Student: The target is methionine--tRNA ligase from Planctomycetota, possibly just one domain of it: MAENQENEAGDAAEAETPITFDDFTKVELRTAKVLEVEPHPKADRLWLLKIDGGDEQRQIVAGVRSHYTADELLGKTIVVVWNLQPATIRGVESKGMLLAVQDGEVVRLLGPDGKVSPGCRVG

The starting binder is a nanobody, numbered sequentially rather than by an antibody scheme: EVQLVESGGGLVQPGGSLTLSCAASGFTFSDNLMAWYRQAPGKKRELVAYITPRGSRRYMKSVKGRFTISRDNAKNSVYLQMNSLRAEDTAVYYCAALDPYINEFYWGQGTLVTVSS

Predicted complex (target, then binder):
């Protein structure tokens, strides 16, 4: 009886529950093209990226500077969480988050497997 | 300046236990995902376990049930309790911090764990 109460009062963090499809649809993912790459003024590990999301251009901050040169990023199509709440990163506003893979010390950006326009819905 | 300082490594017999600690400074610890990675000689550095800011934990398959990651946000510290150690757990263990909003990683200097008879 007490064990059942404690188990029920125990937080659900012991077992991860799957998200619903409705949960997933809250996240707006889209393709974006990197238009400009600038070093972050206060952080040597950060890039400032101006990105074209099709109907809007934005700036995001990305911590991939030790993995990608500016030339490697220019013109690249990346996947961005578009409806993420803006954040201030070391004094610079970021309006979105790119997606990346970390495989040990290796970091690689997520992007389309072929050519696509900026601003495509990703699902 | 971000600093991650590991401690608690050493020599231990198979079946033994160790607790690794990592003291962090130079960033908002409570906002970061914290992780332990390990690197055996000649191998890639691999994820061992992580703990999110909200306390969700994940472990690599070979350590699940034997290792426990925890964090103390008041002390800016993350821990790895390692039980039932095996020879294949021998590696340099690295503390890592990730800011998931920008995919920025920081590494510690590592602490050596040797599991040997």
């Amino acid at each position: 009886m007490a064990e059942n109460q404690e188990n029920e009062a125990g937080d659900a963090a012991e077992a991860e529950t799957p998200i619903t499809f409705d949960d997933f649809t809250k996240v707006e993912l889209r393709t974006a093209k990197v238009l400009e790459v600038e070093p972050h003024p206060k952080a040597d590990r950060l890039w400032l990226l101006k990105i074209d999301g099709g109907d809007e251009q934005r700036q995001i901050v990305a911590g991939v500077r030790s993995h990608y040169t500016a030339d490697e990023l220019l013109g690249k199509t990346i996947v961005v969480v578009w409806n993420l709440q803006p954040a201030t990163i070391r004094g610079v506003e970021s309006k979105g988050m790119l997606l990346a893979v970390q495989d040990g010390e290796v970091v690689r950006l997520l992007g389309p497997d072929g050519k696509v326009s900026p601003g495509c819905r990703v699902g | 300046e971000v600093q991650l300082v590991e401690s608690g490594g050493g020599l231990v017999q198979p079946g033994g236990s160790l607790t690794l600690s990592c003291a962090a400074s130079g960033f908002t610890f409570s906002d970061n995902l914290m992780a332990w990675y390990r690197q055996a000689p000649g191998k890639k550095r691999e994820l061992v376990a992580y703990i999110t800011p909200r306390g969700s934990r994940r472990y690599m398959k070979s350590v699940k049930g034997r290792f426990t990651i925890s964090r103390d946000n008041a002390k800016n510290s993350v821990y790895l309790q390692m039980n039932s150690l095996r020879a294949e757990d021998t590696a340099v263990y690295y503390c890592a911090a990730l800011d998931p909003y920008i995919n920025e990683f920081y590494w510690g200097q590592g602490t050596l764990v040797t599991v040997s008879s």

Tutor: All the structures and binding outcomes we discuss come from computation, and none has been measured.

Student: What does Y101→W do in the binder's CDR3 loop?

Tutor: It is predicted to be very damaging. Y101 rests against the target's L84, whereas the mutant cannot be placed on the target with confidence. Tryptophan's larger ring may fit poorly there, but that is an inference. The starting design remains the current lead.

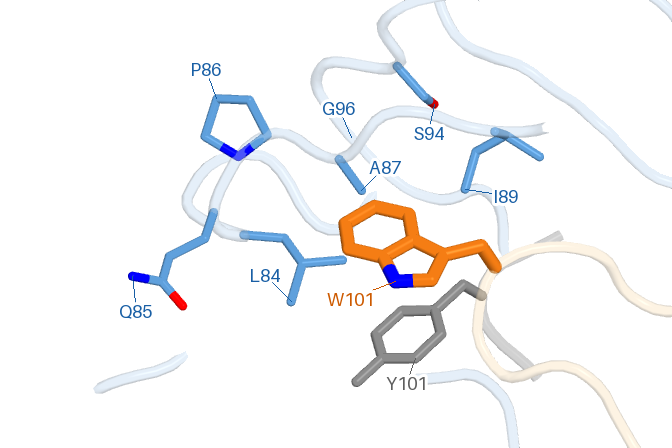
Binder mutation Y101→W, with the old side chain in gray, the new one in orange, and target residues including L84, A87 and I89 in blue. Dashes in these pictures mark polar contacts in a single prediction; the discussion ignores those that don't recur across predictions.

Student: How about F105→K together with Y106→D?

Tutor: The modelled interface deteriorates sharply. In the current lead, F105 lies against target Q102 and hydrogen bonds through its backbone to target R45, while Y106 touches that arginine and hydrogen bonds to target R90. The mutant has no reliable placement. Trading two rings for charges probably sacrifices packing, though neither mutation can be blamed alone.

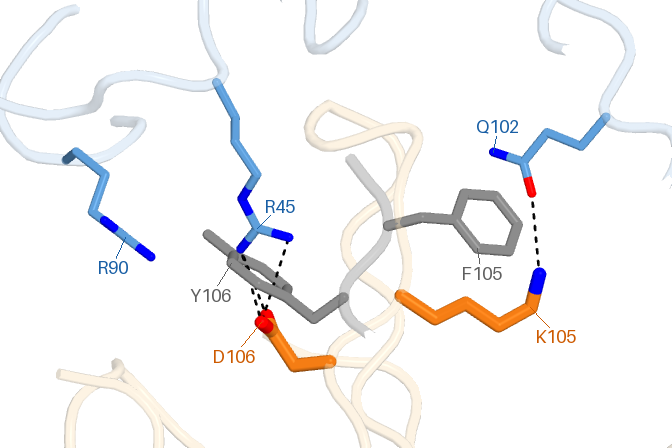
Binder mutations F105→K and Y106→D, with target R45, R90 and Q102.

Student: And Y101→F with I102→V?

Tutor: That pair is predicted to diminish binding greatly. Binder Y101 touches target L84, while I102 nestles among the target's hydrophobic L46, V61, A62 and I89, its backbone hydrogen bonding to that of target G63. The mutations remove only a hydroxyl and a methylene group, yet no convincing complex emerges, so their separate effects are unclear.

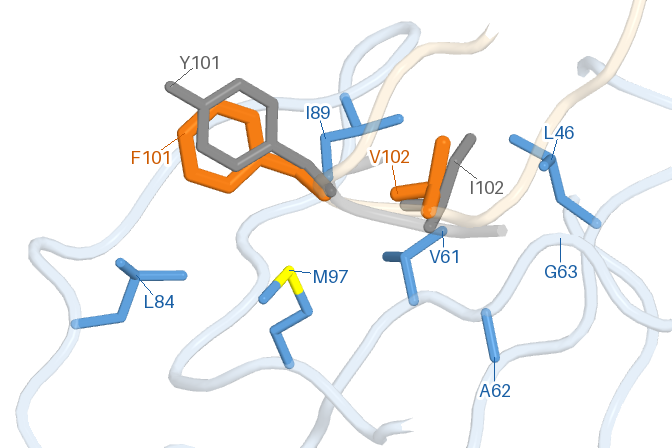
Binder mutations Y101→F and I102→V near target L46, V61, A62, L84 and I89.

Student: What happens with F105→N alone?

Tutor: It is predicted to be highly damaging, and the binder's position becomes uncertain. Asparagine could in principle keep the backbone hydrogen bond to target R45, so the likelier cost is the loss of a nonpolar side chain against target Q102.

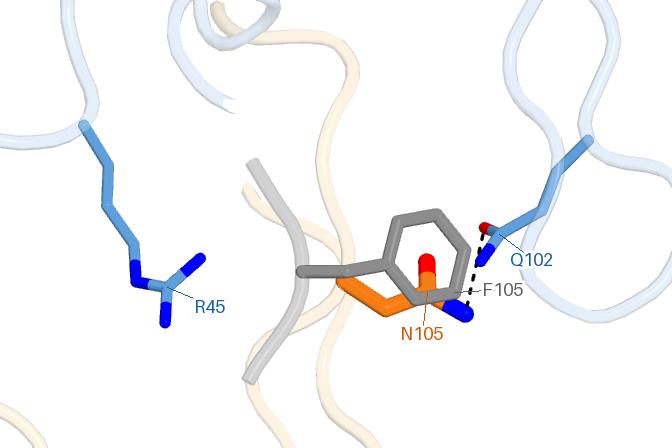
Binder mutation F105→N beside target R45 and Q102.

Student: Suppose Y101→F is combined with F105→I?

Tutor: The modelled interface deteriorates severely. The original residues touch target L84 and Q102, respectively, and their replacements have no trustworthy contacts to compare. Keeping both positions hydrophobic is evidently not enough. The missing hydroxyl, isoleucine's branching near the backbone, or both could be responsible.

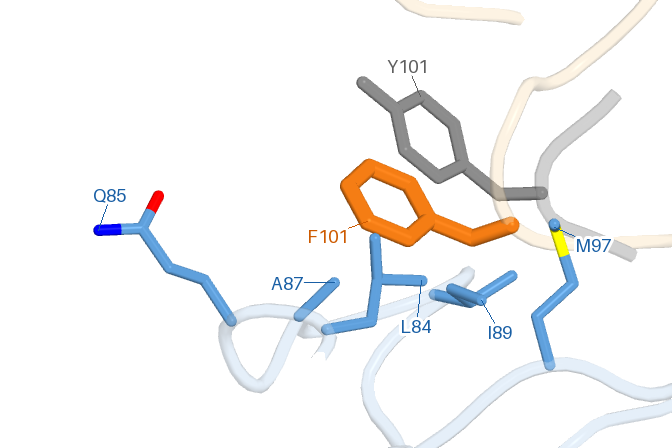
Binder mutation Y101→F among target L84, A87, I89 and M97.

Student: What about N103→Y with F105→N?

Tutor: This mutant is predicted to diminish binding. Binder N103 normally hydrogen bonds to the backbone of target L98, and F105 leans on target Q102. With both replaced, no dependable arrangement appears. The setback is smaller than for F105→N alone, which the contacts do not explain.

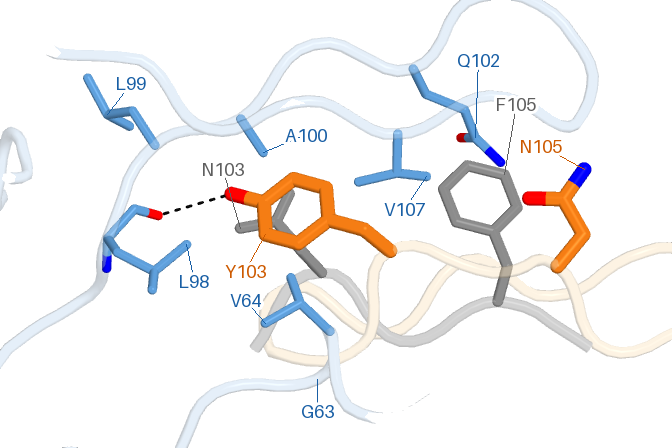
Binder mutations N103→Y and F105→N, with target L98, A100, Q102 and V107.

Student: And N103→Y by itself?

Tutor: It is predicted to be severely damaging. The amide that bonds to the backbone of target L98 gives way to a bulky ring with a polar tip, and the binder no longer settles clearly on the target. Tyrosine may fit too poorly here to repay the lost hydrogen bond.

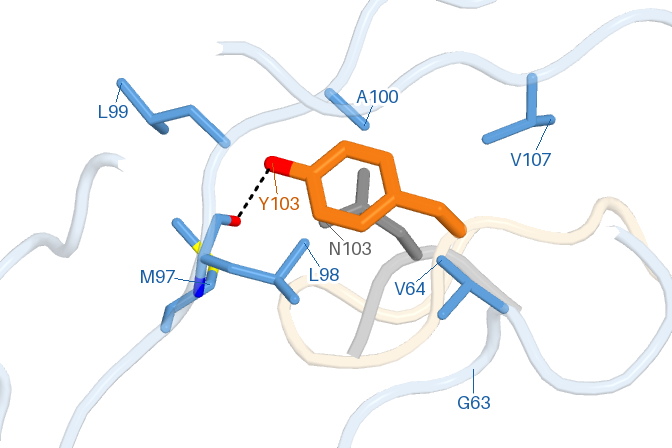
Binder mutation N103→Y near target V64, L98, A100 and V107.

Student: What comes of I102→S?

Tutor: Predicted binding diminishes steeply. Isoleucine fills the hydrophobic patch formed by target L46, V61, A62 and I89, whereas the serine mutant finds no clear place on the target. A small, polar side chain presumably leaves that patch unfilled and gains little from being buried.

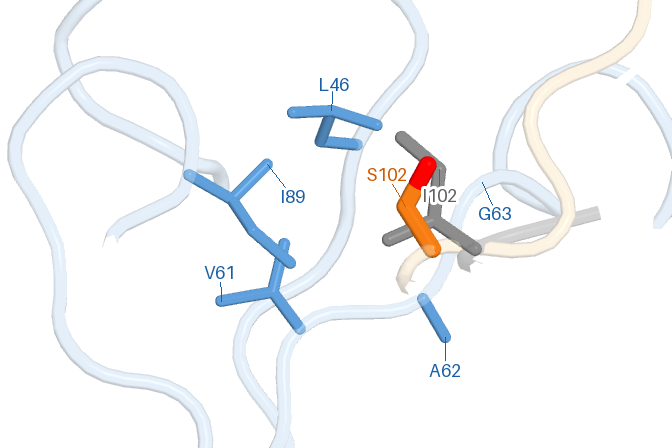
Binder mutation I102→S, with target L46, V61, A62, G63 and I89.

Student: What does E104→R do?

Tutor: The modelled interface deteriorates drastically. Binder E104 forms salt bridges with target R45 and R90 and touches target L46. An arginine would bring positive charge up to two positive residues. Repulsion is the natural inference, although the mutant's placement is too uncertain to show it.

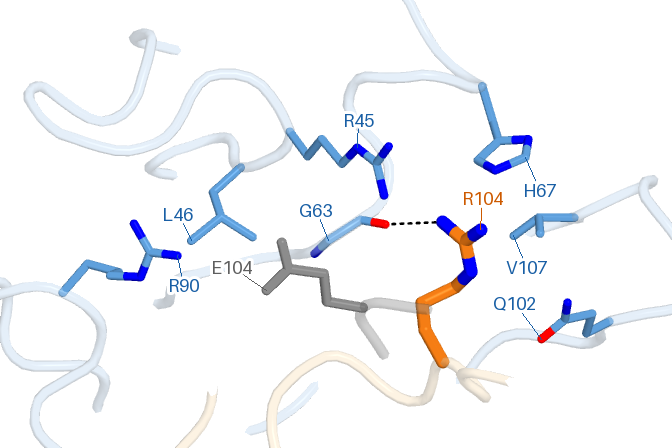
Binder mutation E104→R, with target R45, L46 and R90.

Student: How does N103→L with Y106→W fare?

Tutor: Together they are predicted to diminish binding substantially. Leucine's side chain cannot make N103's hydrogen bond to target L98, and tryptophan may be unable to reproduce the bond from Y106 to target R90. No credible bound arrangement remains to tell us which change matters. The starting design is still the current lead.

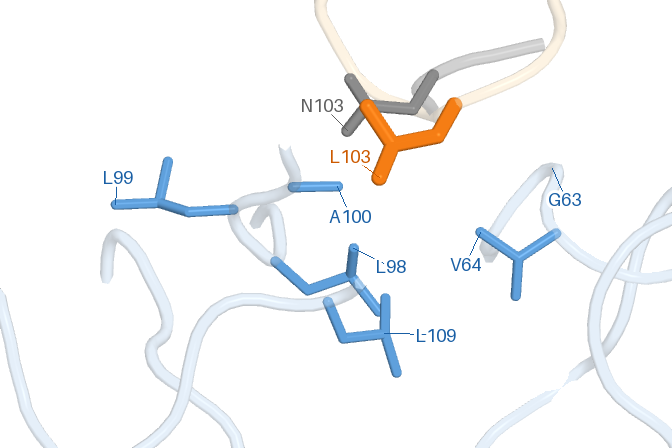
Binder mutation N103→L near target V64, L98, L99 and A100.

Student: What about Y101→R with F105→L?

Tutor: The pair is predicted to be advantageous, and this mutant becomes the current lead. Binder R101 lies against target A87, whereas the tyrosine touched L84. Binder L105 retains both the backbone hydrogen bond to target R45 and the contact with target Q102, so a ring is not essential there.

The nanobody's framework also gains contacts: Y37 hydrogen bonds to target Q102, and W107 meets target E105. Perhaps the less bulky leucine and the flexible arginine let the binder sit more snugly, but the credit belongs to the pair.

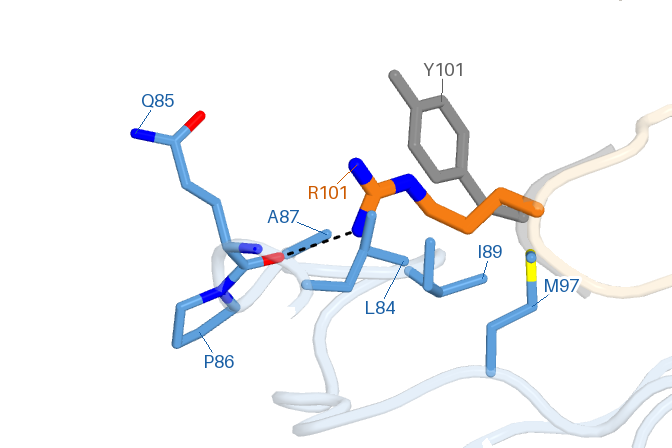
Binder mutation Y101→R, with target L84, A87, I89 and M97.

Student: With those two carried forward, what does P100→V do?

Tutor: It is predicted to be tolerated, with no real gain or loss. Proline and valine each just graze target M97, which may be why the swap matters little, even though the binder shifts on the target. The current lead keeps P100.

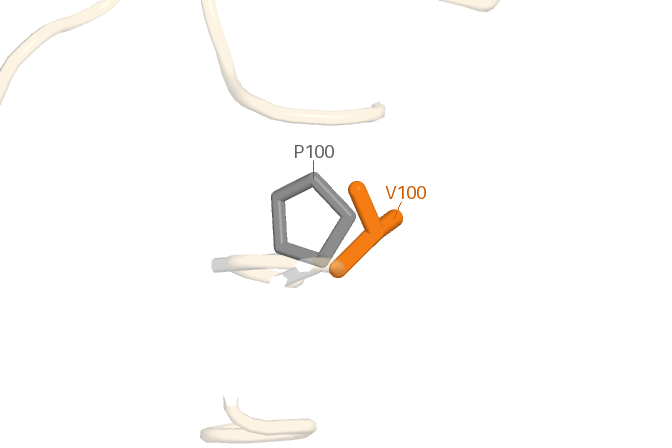
Binder mutation P100→V, with no target residue near enough to be drawn.

Student: And R54→K in CDR2, together with I102→V?

Tutor: The modelled interface deteriorates. Neither arginine nor lysine at binder position 54 makes lasting contact with the target. V102 keeps the backbone bond to target G63 and still touches target V61, A62 and I89, but no longer reaches L46. Binder E104 also loses its contact with target G63. The shorter side chain at 102 is the more plausible cause, although this mutant does not isolate it.

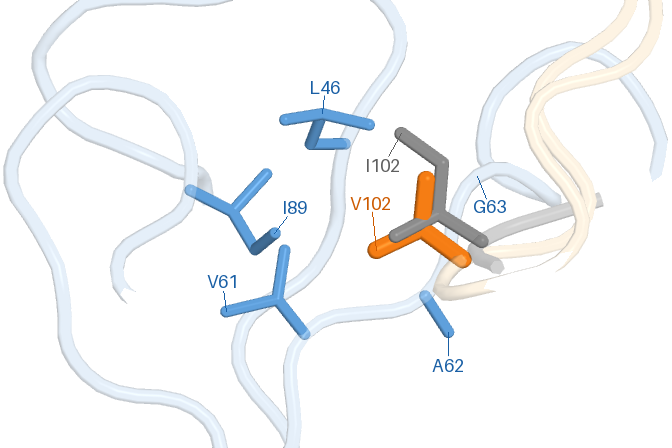
Binder mutation I102→V among target L46, V61, A62, G63 and I89.

Student: What is the effect of N103→F?

Tutor: It is predicted to boost binding greatly, and it joins R101 and L105 in the current lead. Asparagine bonds to the backbone of target L98 and touches target A100. Phenylalanine gives up that bond but spreads across target A100, V101, Q102 and V107. Burying a ring against this largely nonpolar stretch of strands seems to outweigh the lost polar contact.

The earlier failure of tyrosine therefore cannot simply be blamed on its ring. Its hydroxyl may be hard to accommodate, or the difference may lie in the neighbours, since that mutant still had Y101 and F105.

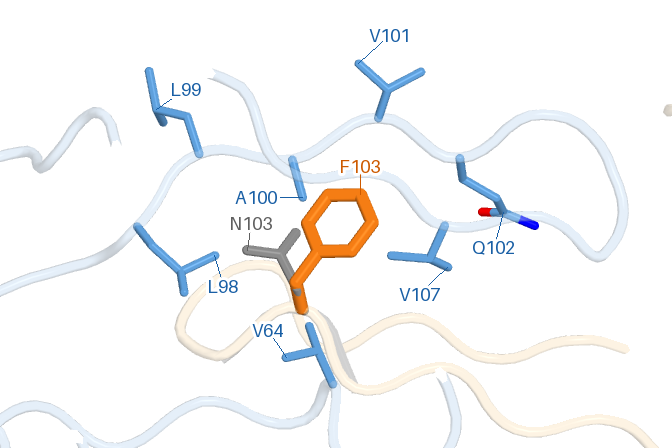
Binder mutation N103→F, with target L98, A100, V101, Q102 and V107.

Student: How does R101→W with L105→Q compare with that?

Tutor: It is predicted to be strongly damaging. Binder W101 keeps the arginine's contact with target A87 and adds L84 and M97. Binder Q105 preserves the leucine's interactions, hydrogen bonds to target H67 and touches target V107. These added contacts do not explain the result. Burying a polar amide may be costly, or tryptophan may strain the loop. Both guesses fit the earlier setbacks with Y101→W and F105→N.

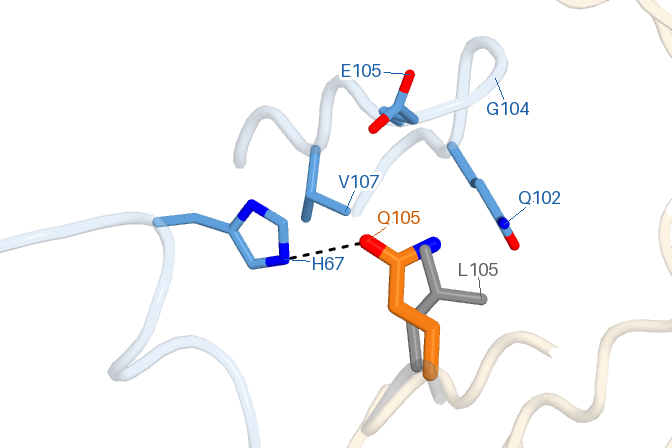
Binder mutation L105→Q beside target H67, Q102 and V107.

Student: What happens with the binder's L98→I and F103→M?

Tutor: The modelled interface deteriorates badly. Binder I98 rests against target Q102, which the leucine only brushed. M103 still meets target A100 and Q102 but loses V101 and V107, and binder E104 loses its salt bridge to target R45. A flexible methionine probably covers this surface less well than a broad, rigid ring, though the mutation at 98 may contribute too.

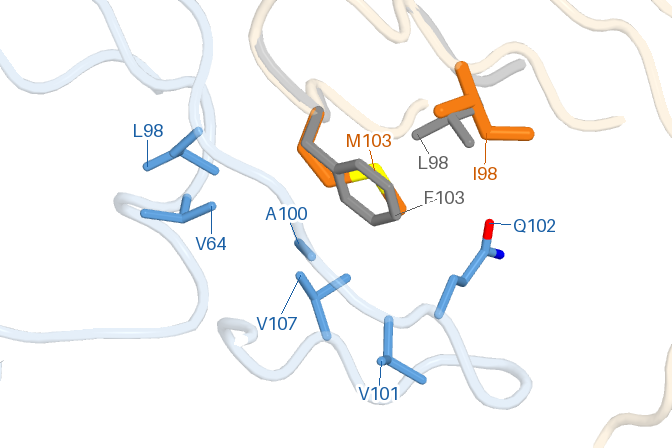
Binder mutations L98→I and F103→M, with target A100, V101, Q102 and V107.

Student: And L33→Q, in CDR1?

Tutor: Predicted binding is essentially unchanged. Neither residue engages the target consistently, so the change in polarity presumably has little to act on. The current lead retains L33.

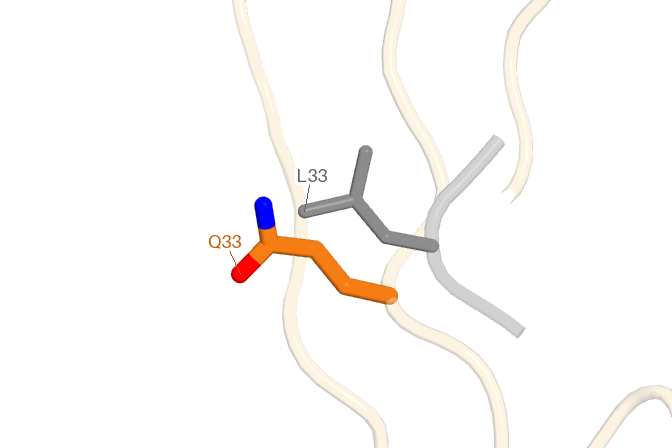
Binder mutation L33→Q, with no target residue close enough to appear.

Student: What does I102→T do?

Tutor: It is predicted to diminish binding. Threonine keeps the backbone hydrogen bond with target G63 and the contact with target I89, but loses L46, V61 and A62. The binder shifts, its R101 picks up target I89, and its E104 loses the salt bridge to target R45. Threonine branches like isoleucine but is shorter and polar, which suggests that filling this hydrophobic patch also holds neighbouring loop residues in place.

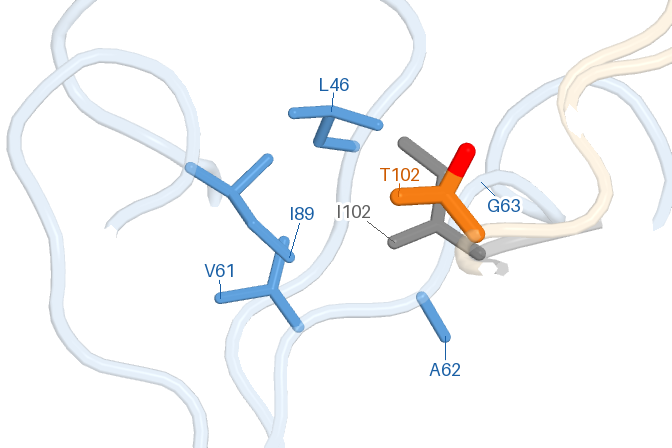
Binder mutation I102→T, with target L46, V61, A62, G63 and I89.

Student: Which design comes out best overall?

Tutor: The one carrying Y101→R, N103→F and F105→L. Its modelled interface is confidently placed and greatly improved over the start. Its sequence is: EVQLVESGGGLVQPGGSLTLSCAASGFTFSDNLMAWYRQAPGKKRELVAYITPRGSRRYMKSVKGRFTISRDNAKNSVYLQMNSLRAEDTAVYYCAALDPRIFELYWGQGTLVTVSS

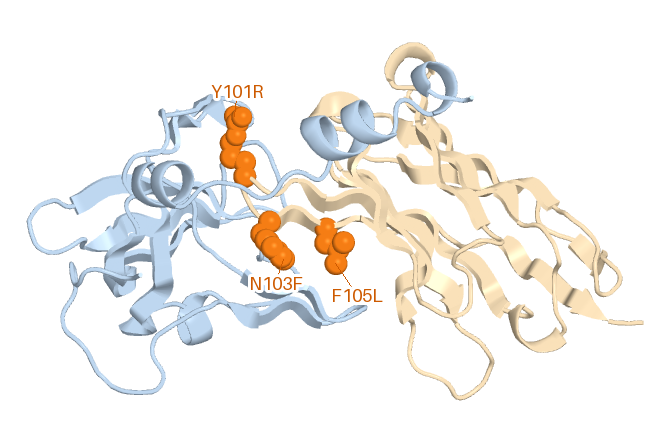
The whole final complex, with the target in pale blue, the binder in pale orange, and the side chains that differ from the start as orange spheres.

Student: So what does this target want from a binder?

Tutor: The predictions favor an interface carried by CDR3 positions 101 to 106. At its centre are isoleucine at 102, filling the patch of target L46, V61, A62 and I89, and phenylalanine at 103, covering target A100, V101, Q102 and V107. Beside them, a negatively charged glutamate at 104 pairs with target R45 and R90.

Arginine at 101 and leucine at 105 are favored as a pair, against target A87 and Q102. Tyrosine at 106 lies against target R45 and seems worth keeping, although it is only ever replaced alongside another residue. The framework adds support, with binder K44 and R45 forming salt bridges to target D103 and E105, binder Y37 bonding to target Q102, and binder W107 resting on target G104 and E105.

The predictions argue against smaller, polar residues at 102, positive charge at 104, polar residues at 105 and tryptophan at 101. Tyrosine, leucine and methionine at 103 all appear in poorer mutants, so resemblance to phenylalanine is no guarantee. The mutations at 33 and 100 make little difference. Throughout, a side chain whose shape and polarity suit its site appears to matter more than one that merely adds contacts.